# Substitutions in a minibinder against a Bifidobacterium phosphatase domain

The target is a phosphotyrosine protein phosphatase I domain-containing protein from Bifidobacterium. The site is largely helical. It has a hydrophobic patch of methionine, isoleucine and proline, a neighbouring tyrosine-bearing loop, and a second patch beside an arginine.

Target sequence: MKVVFVCTGNVCRSPMGELLLPHYMPDLEADSAGTRGLDAHEIAPNSAKLLAAHGIDAKQFRSKRITPQLANSSGLILCFEHEQRKEIAVIAPTAACRTFLINDFANMCAYCKEQGYMDGDTREERLESVIDNASMIRPMIPDTANIEDPMGKDYAVYERSYQEICKALQTIADTTTR

The starting binder has 69 residues and forms two helices joined by a loop.

Starting sequence: SEEDEEEDEREFKEEMRASKKSYLDTMEEMEALGSSEEELRYLRRLYRKFMKRQKRRFRRRQARRRRQQ

All structures and outcomes here are computational predictions, with no assay behind them. Each design is made from, and compared with, the current lead, which is initially the starting binder. Substitutions always refer to the binder.

Design 1. As long as Ala18Leu and Arg65Ile are included, the binder is predicted to outbind the starting sequence. Position 18, in helix 1, rests against target Pro139 before and after, and leucine offers that ring more nonpolar surface. Position 65, in helix 2, makes no lasting target contact with either side chain. Leu18 is the likelier contributor, although the two are not separated. Both are carried forward.

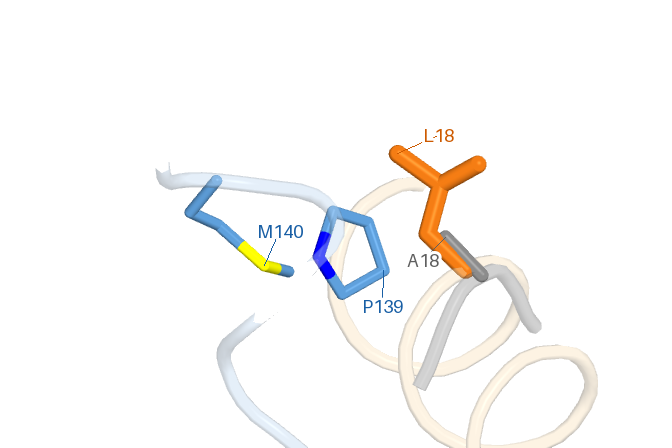
Ala18Leu beside target Pro139 and Met140, with the old side chain gray, the new one orange and target residues blue. These views use one predicted model apiece and draw its polar contacts as dashes; the text goes by what most predictions agree on, which may be fewer bonds.

Design 2. The expectation is that Glu15Gln with Phe50Leu greatly weakens binding. In the current lead, Glu15 in helix 1 lies against target Met140, while Phe50 in helix 2 contacts target Tyr117, Met136 and Ile137. The variant cannot be placed reliably, so its contacts are unknown. Leucine may underfill the space occupied by the aromatic ring, but the pair does not isolate that effect. Neither is kept.

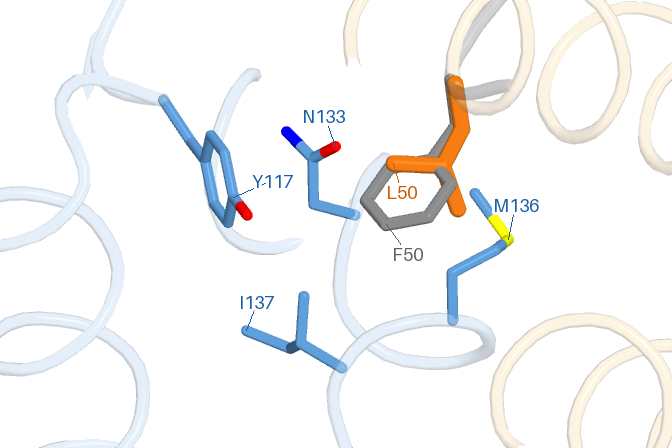
Phe50Leu near target Tyr117, Asn133, Met136 and Ile137, with the variant laid onto the earlier design's pose.

Design 3. With Leu43Phe in place, the target is predicted to be engaged far worse than by the current lead. Leu43, in helix 2, only grazes target Ser135, whereas phenylalanine presses against target Met136. Binder Ser19 loses its packing against that methionine, and binder Arg57 gains packing against target Gln115. The ring probably crowds the interface and shifts the binder. Leu43 stays.

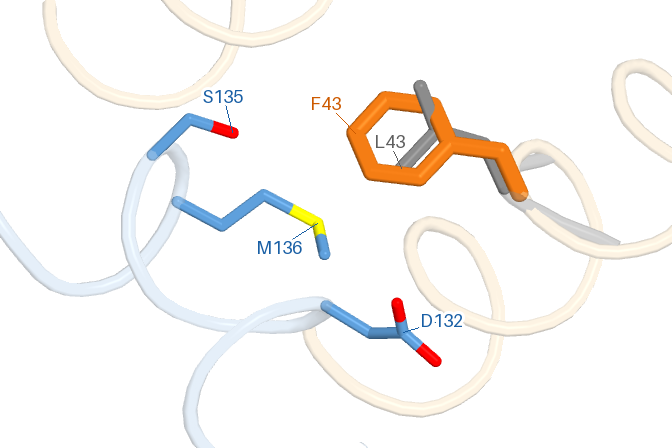
Leu43Phe near target Asp132, Ser135 and Met136, with the old binder laid onto the new pose.

Design 4. Modelled engagement by the Glu15Asp and Glu39Gln variant persists essentially unchanged. The shorter Asp15 still reaches target Met140. At position 39, early in helix 2, glutamine replaces a hydrogen bond to target Thr94 with simple packing. Neither the length of Glu15 nor this bond from Glu39 appears critical, and the pair is not adopted.

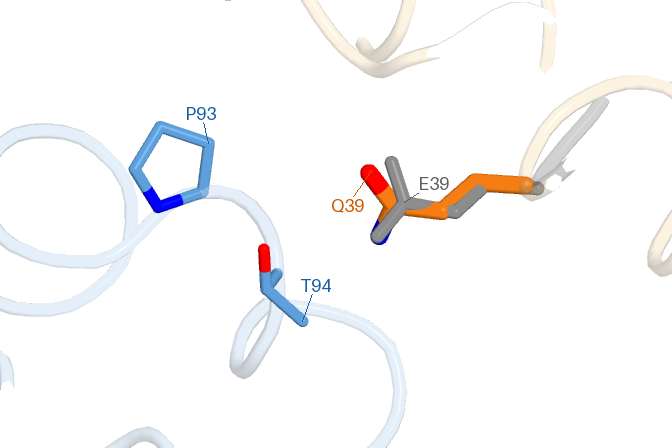
Glu39Gln beside target Pro93 and Thr94.

Design 5. With Glu39Asp in place, the binder is predicted to bind the target better. Aspartate keeps the hydrogen bond to target Thr94 with a side chain one carbon shorter. Binder Met30 gains contact with target Cys97, and binder Leu33 with target Val90. The shorter acid plausibly lets this end of the binder settle closer. This design becomes the current lead.

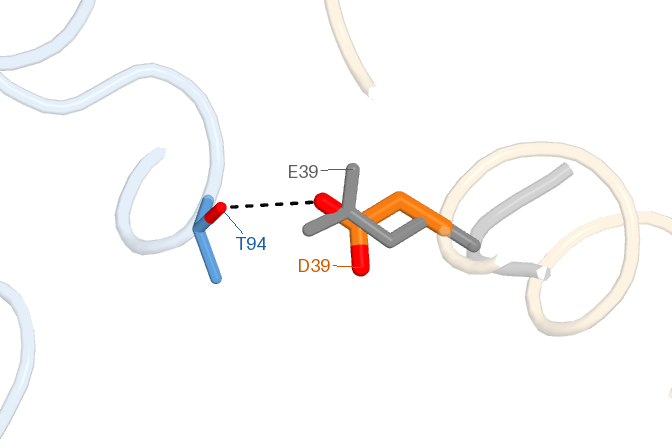
Glu39Asp beside target Thr94.

Design 6. As long as Ser19Ala is the only change, the binder is expected to track the current lead closely. Ser19, in helix 1, packs against target Met136 and hydrogen-bonds to its backbone. Alanine retains only the packing, which suggests that the hydroxyl adds little. Ser19 is retained.

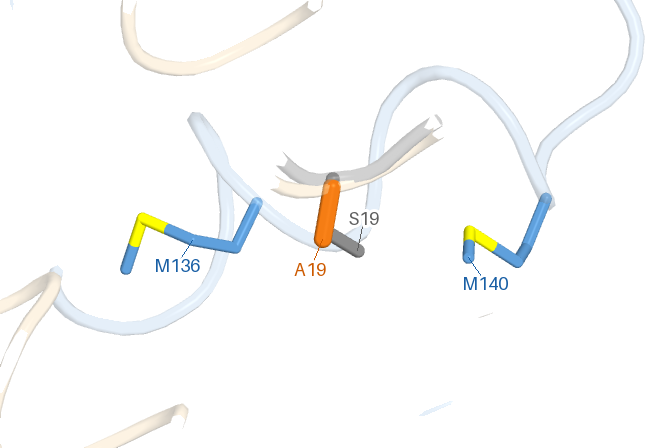
Ser19Ala beside target Met136 and Met140.

Design 7. The prediction is that Ser19Val with Arg53Ala weakens binding. Like alanine, Val19 contacts target Met136 without the backbone bond. Removing the arginine from helix 2 costs its packing against target Tyr117 and its hydrogen bond to target Asn133. Binder Phe50 picks up Tyr117, but binder Met30 and Leu33 lose target Cys97 and Pro93, respectively. The missing arginine is a reasonable suspect, though branched valine may also fit poorly. Both are discarded.

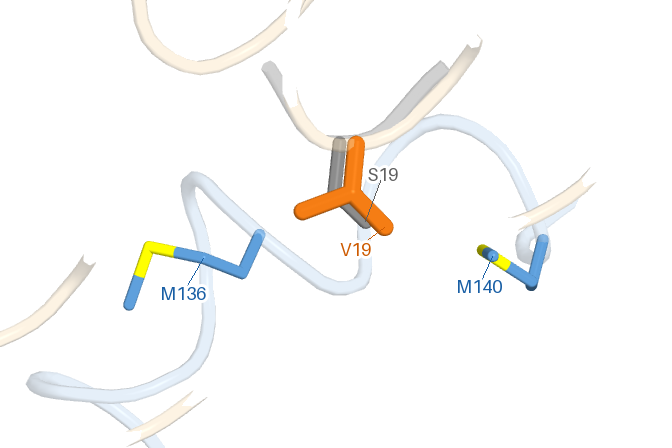
Ser19Val beside target Met136 and Met140.

Design 8. With Tyr42His and Tyr47Asn in helix 2, the target is engaged about as well as by the current lead, according to the prediction. His42 gives up the tyrosine's hydrogen bond to target Asp132. Asn47 still touches target Met136, and binder Tyr23 now contacts it too, perhaps compensating for the lost ring. The lead is unchanged.

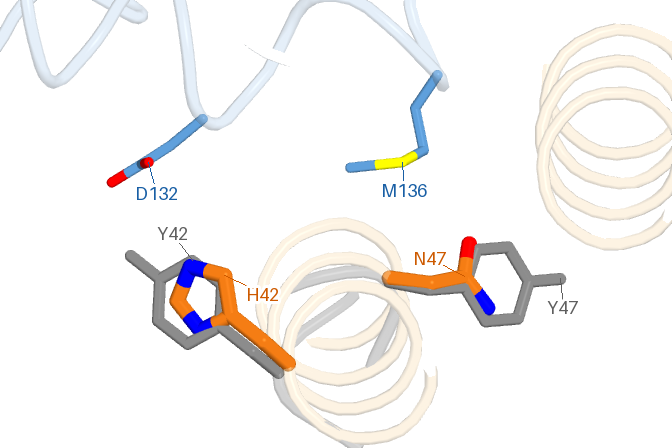
Tyr47Asn and Tyr42His near target Asp132 and Met136.

Design 9. Computed engagement by the Asp39Glu and Gln54Ala variant wanes. Glu39 now only brushes target Thr94. Ala54, in helix 2, stays against target Tyr117 but cannot hydrogen-bond to it as glutamine does. Binder Glu29, Met30 and Leu33 lose target Arg85, Cys97 and Ala89, respectively, while binder Phe50 and Arg53 gain contacts around the Tyr117 loop. Since Asp39Glu reverses design 5, the longer acid probably accounts for at least part of the decline. The variant is dropped.

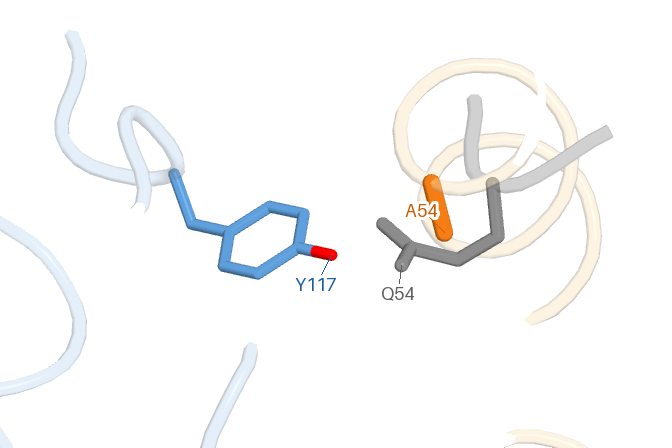
Gln54Ala beside target Tyr117.

Design 10. With Ser22Gly and Ser35Leu in place, the binder is predicted to bind about the same. Ser22, in helix 1, hydrogen-bonds to the backbone of target Ser135 and contacts target Pro139, while glycine scarcely meets either. In the binder's loop, Leu35 packs against target Pro93, which serine only skims. Binder Leu18, Tyr23 and Met30 gain contacts, but binder Leu33 loses target Val90 and Pro93, and binder Asp39 loses its bond to target Thr94. Gains and losses may cancel. Neither substitution is adopted here.

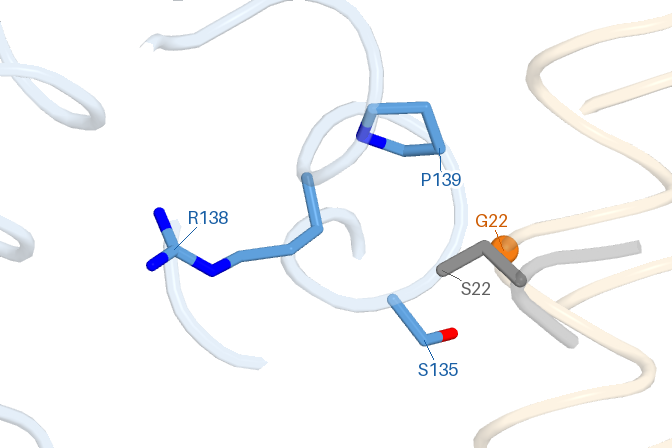
Ser22Gly near target Ser135, Arg138 and Pro139.

Design 11. As long as Ser19Ala is paired with Ser35Gly, predicted binding stays close to that of the current lead. Ala19 again keeps only the packing against target Met136. Gly35 remains at the fringe of target Pro93, and binder Asp39 adds packing against target Thr94. Neither hydroxyl seems necessary, and the lead stands.

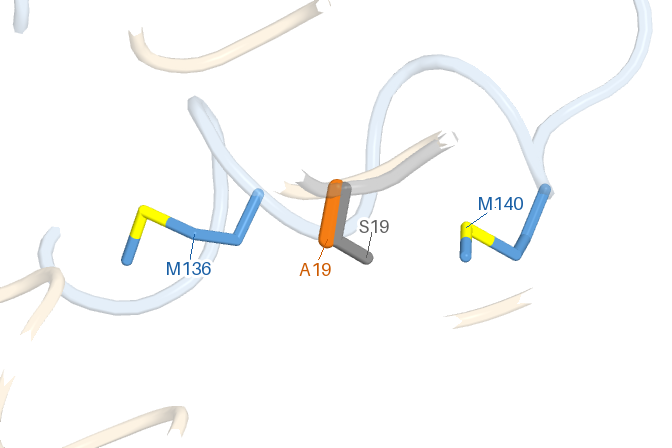
Ser19Ala beside target Met136 and Met140.

Design 12. The expectation is that Arg53Tyr weakens binding. Tyrosine keeps the contact with target Tyr117 and hydrogen-bonds to the backbone of target Gly116, but loses the arginine's bond to target Asn133. Together with design 7, this suggests that the position suits a long, flexible, positive side chain, particularly with target Asp119 nearby. Arg53 stays.

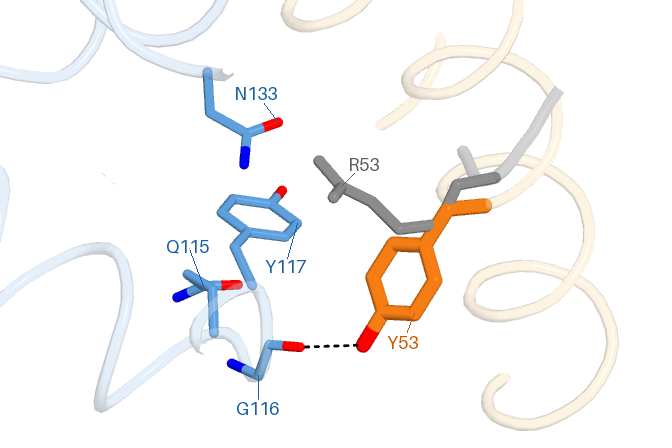
Arg53Tyr among target Gln115, Gly116, Tyr117 and Asn133.

Design 13. With Ser22Gln in place, modelled engagement is far worse than for the current lead. Glutamine contacts target Pro139 but lacks the bond to the Ser135 backbone, and binder Thr26 also loses its packing against target Ser135. Glycine forgoes the same bond in design 10 without a net penalty, so the likelier cause is bulk holding helix 1 away from the target. The substitution is dropped.

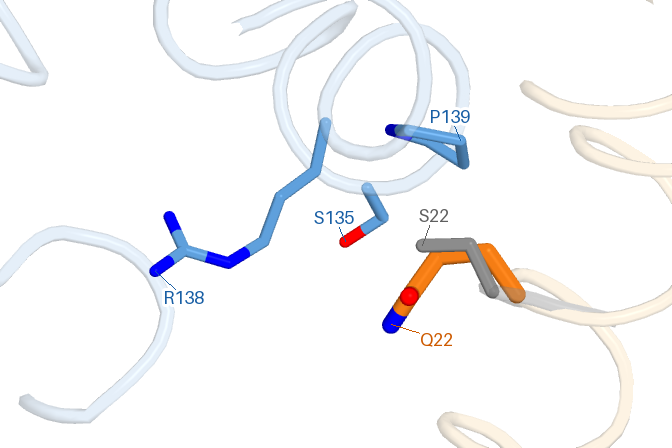
Ser22Gln near target Ser135, Arg138 and Pro139.

Design 14. Predicted engagement by the Glu15Gln and Tyr42His variant holds steady. Gln15 preserves the contact with target Met140, and His42 again forfeits the bond to target Asp132. Binder Arg53 trades target Asn133 for a hydrogen bond to the Gly116 backbone and a salt bridge with Asp119. The tolerance of Gln15 here points to Phe50Leu as the probable cause of the loss in design 2. The lead is unchanged.

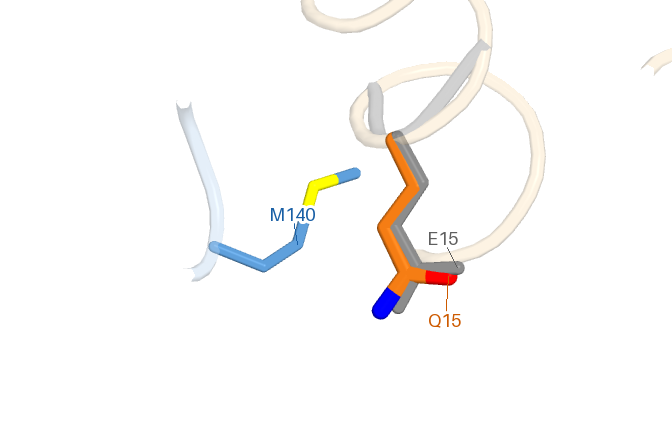
Glu15Gln beside target Met140.

Design 15. With Ser22Gly and Gln54Ala in place, the binder is predicted to bind the target better. Gly22 gives up the bond to target Ser135 and only grazes that residue and Pro139. Ala54 loses both the bond and the packing with target Tyr117. Binder Glu15 moves from target Met140 to a hydrogen bond with Tyr117, binder Leu18 reaches Met140, and binder Thr26 hydrogen-bonds to Ser135. Binder Ser19 and Arg53 lose their bonds to target Met136 and Asn133, respectively. Smaller side chains may let the helices reseat, but neither substitution is tested alone. Both are carried forward.

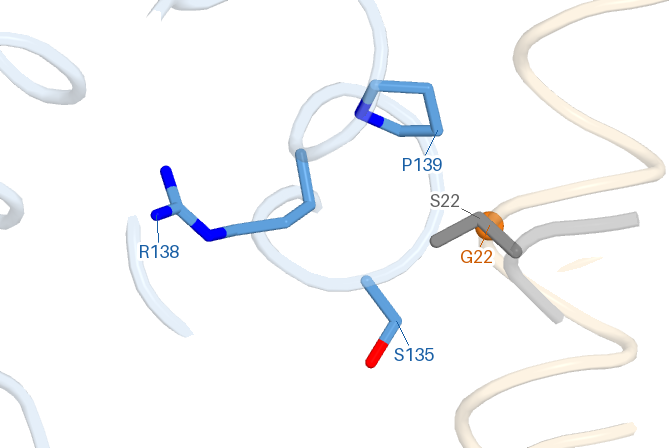
Ser22Gly near target Ser135, Arg138 and Pro139.

Design 16. As long as Ser19Ala and Leu40Lys are included together, the binder is expected to match the current lead. Ser19 now only packs against target Met136, and alanine does likewise. Position 40, in helix 2, has no persistent target contact as leucine or lysine. Binder Met30 loses target Cys97 without evident cost. Neither is kept.

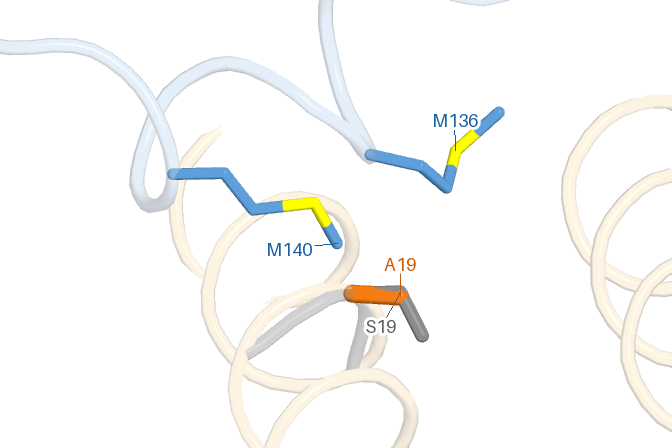
Ser19Ala beside target Met136 and Met140.

Design 17. The prediction is that Glu29Gln with Leu43Phe weakens binding. Neutral Gln29, in helix 1, loses the salt bridge with target Arg85, while Phe43 presses against target Ser135 and Met136. Binder Glu15 regains target Met140, but binder Met30 and Leu33 lose target Cys97 and Val90. Leu43Phe is unfavorable alone in design 3, so the cost of the salt bridge cannot be separated. Both are discarded.

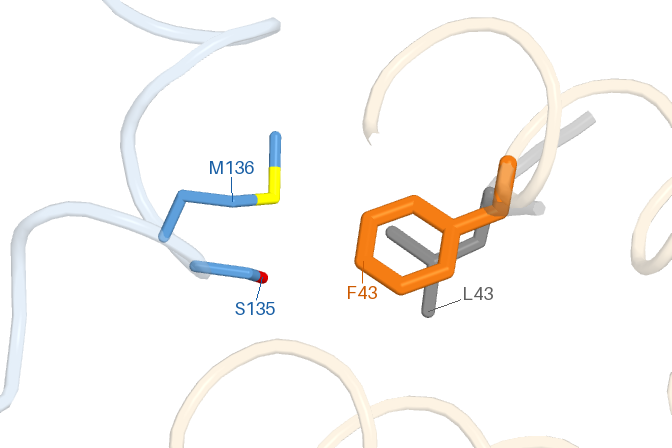
Leu43Phe beside target Ser135 and Met136.

The best design overall is design 15, which carries Ala18Leu, Ser22Gly, Glu39Asp, Gln54Ala and Arg65Ile. Its modelled interface is confident, and it is predicted to bind far better than the starting binder.

Final sequence: SEEDEEEDEREFKEEMRLSKKGYLDTMEEMEALGSSEEDLRYLRRLYRKFMKRAKRRFRRRQARIRRQQ

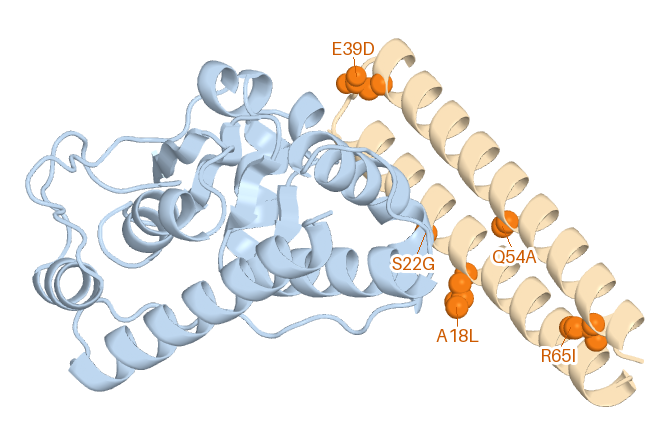
The final complex, with the target pale blue, the binder pale orange and side chains that differ from the start as orange spheres.

The predictions favor nonpolar cover for the target's hydrophobic surfaces. Binder Phe50 sits against Tyr117, Met136 and Ile137, Leu18 against Pro139 and Met140, Met30 against Cys97, and Leu33 against Ala89, Val90 and Pro93. Polar contacts accompany this packing, with binder Arg53 at target Gly116 and Asp119, Glu29 at Arg85, Thr26 at Ser135 and Glu15 at Tyr117.

The predictions also favor compact side chains: glycine at binder position 22 together with alanine at 54, serine or alanine at 19, and aspartate over glutamate at 39, although Asp39 is not among the final model's steady contacts. Binder positions 15, 35, 40, 42 and 47 appear tolerant of the substitutions tried. The changes to avoid are added bulk at 22 or 43, replacement of Arg53 and, probably, a smaller side chain in place of Phe50.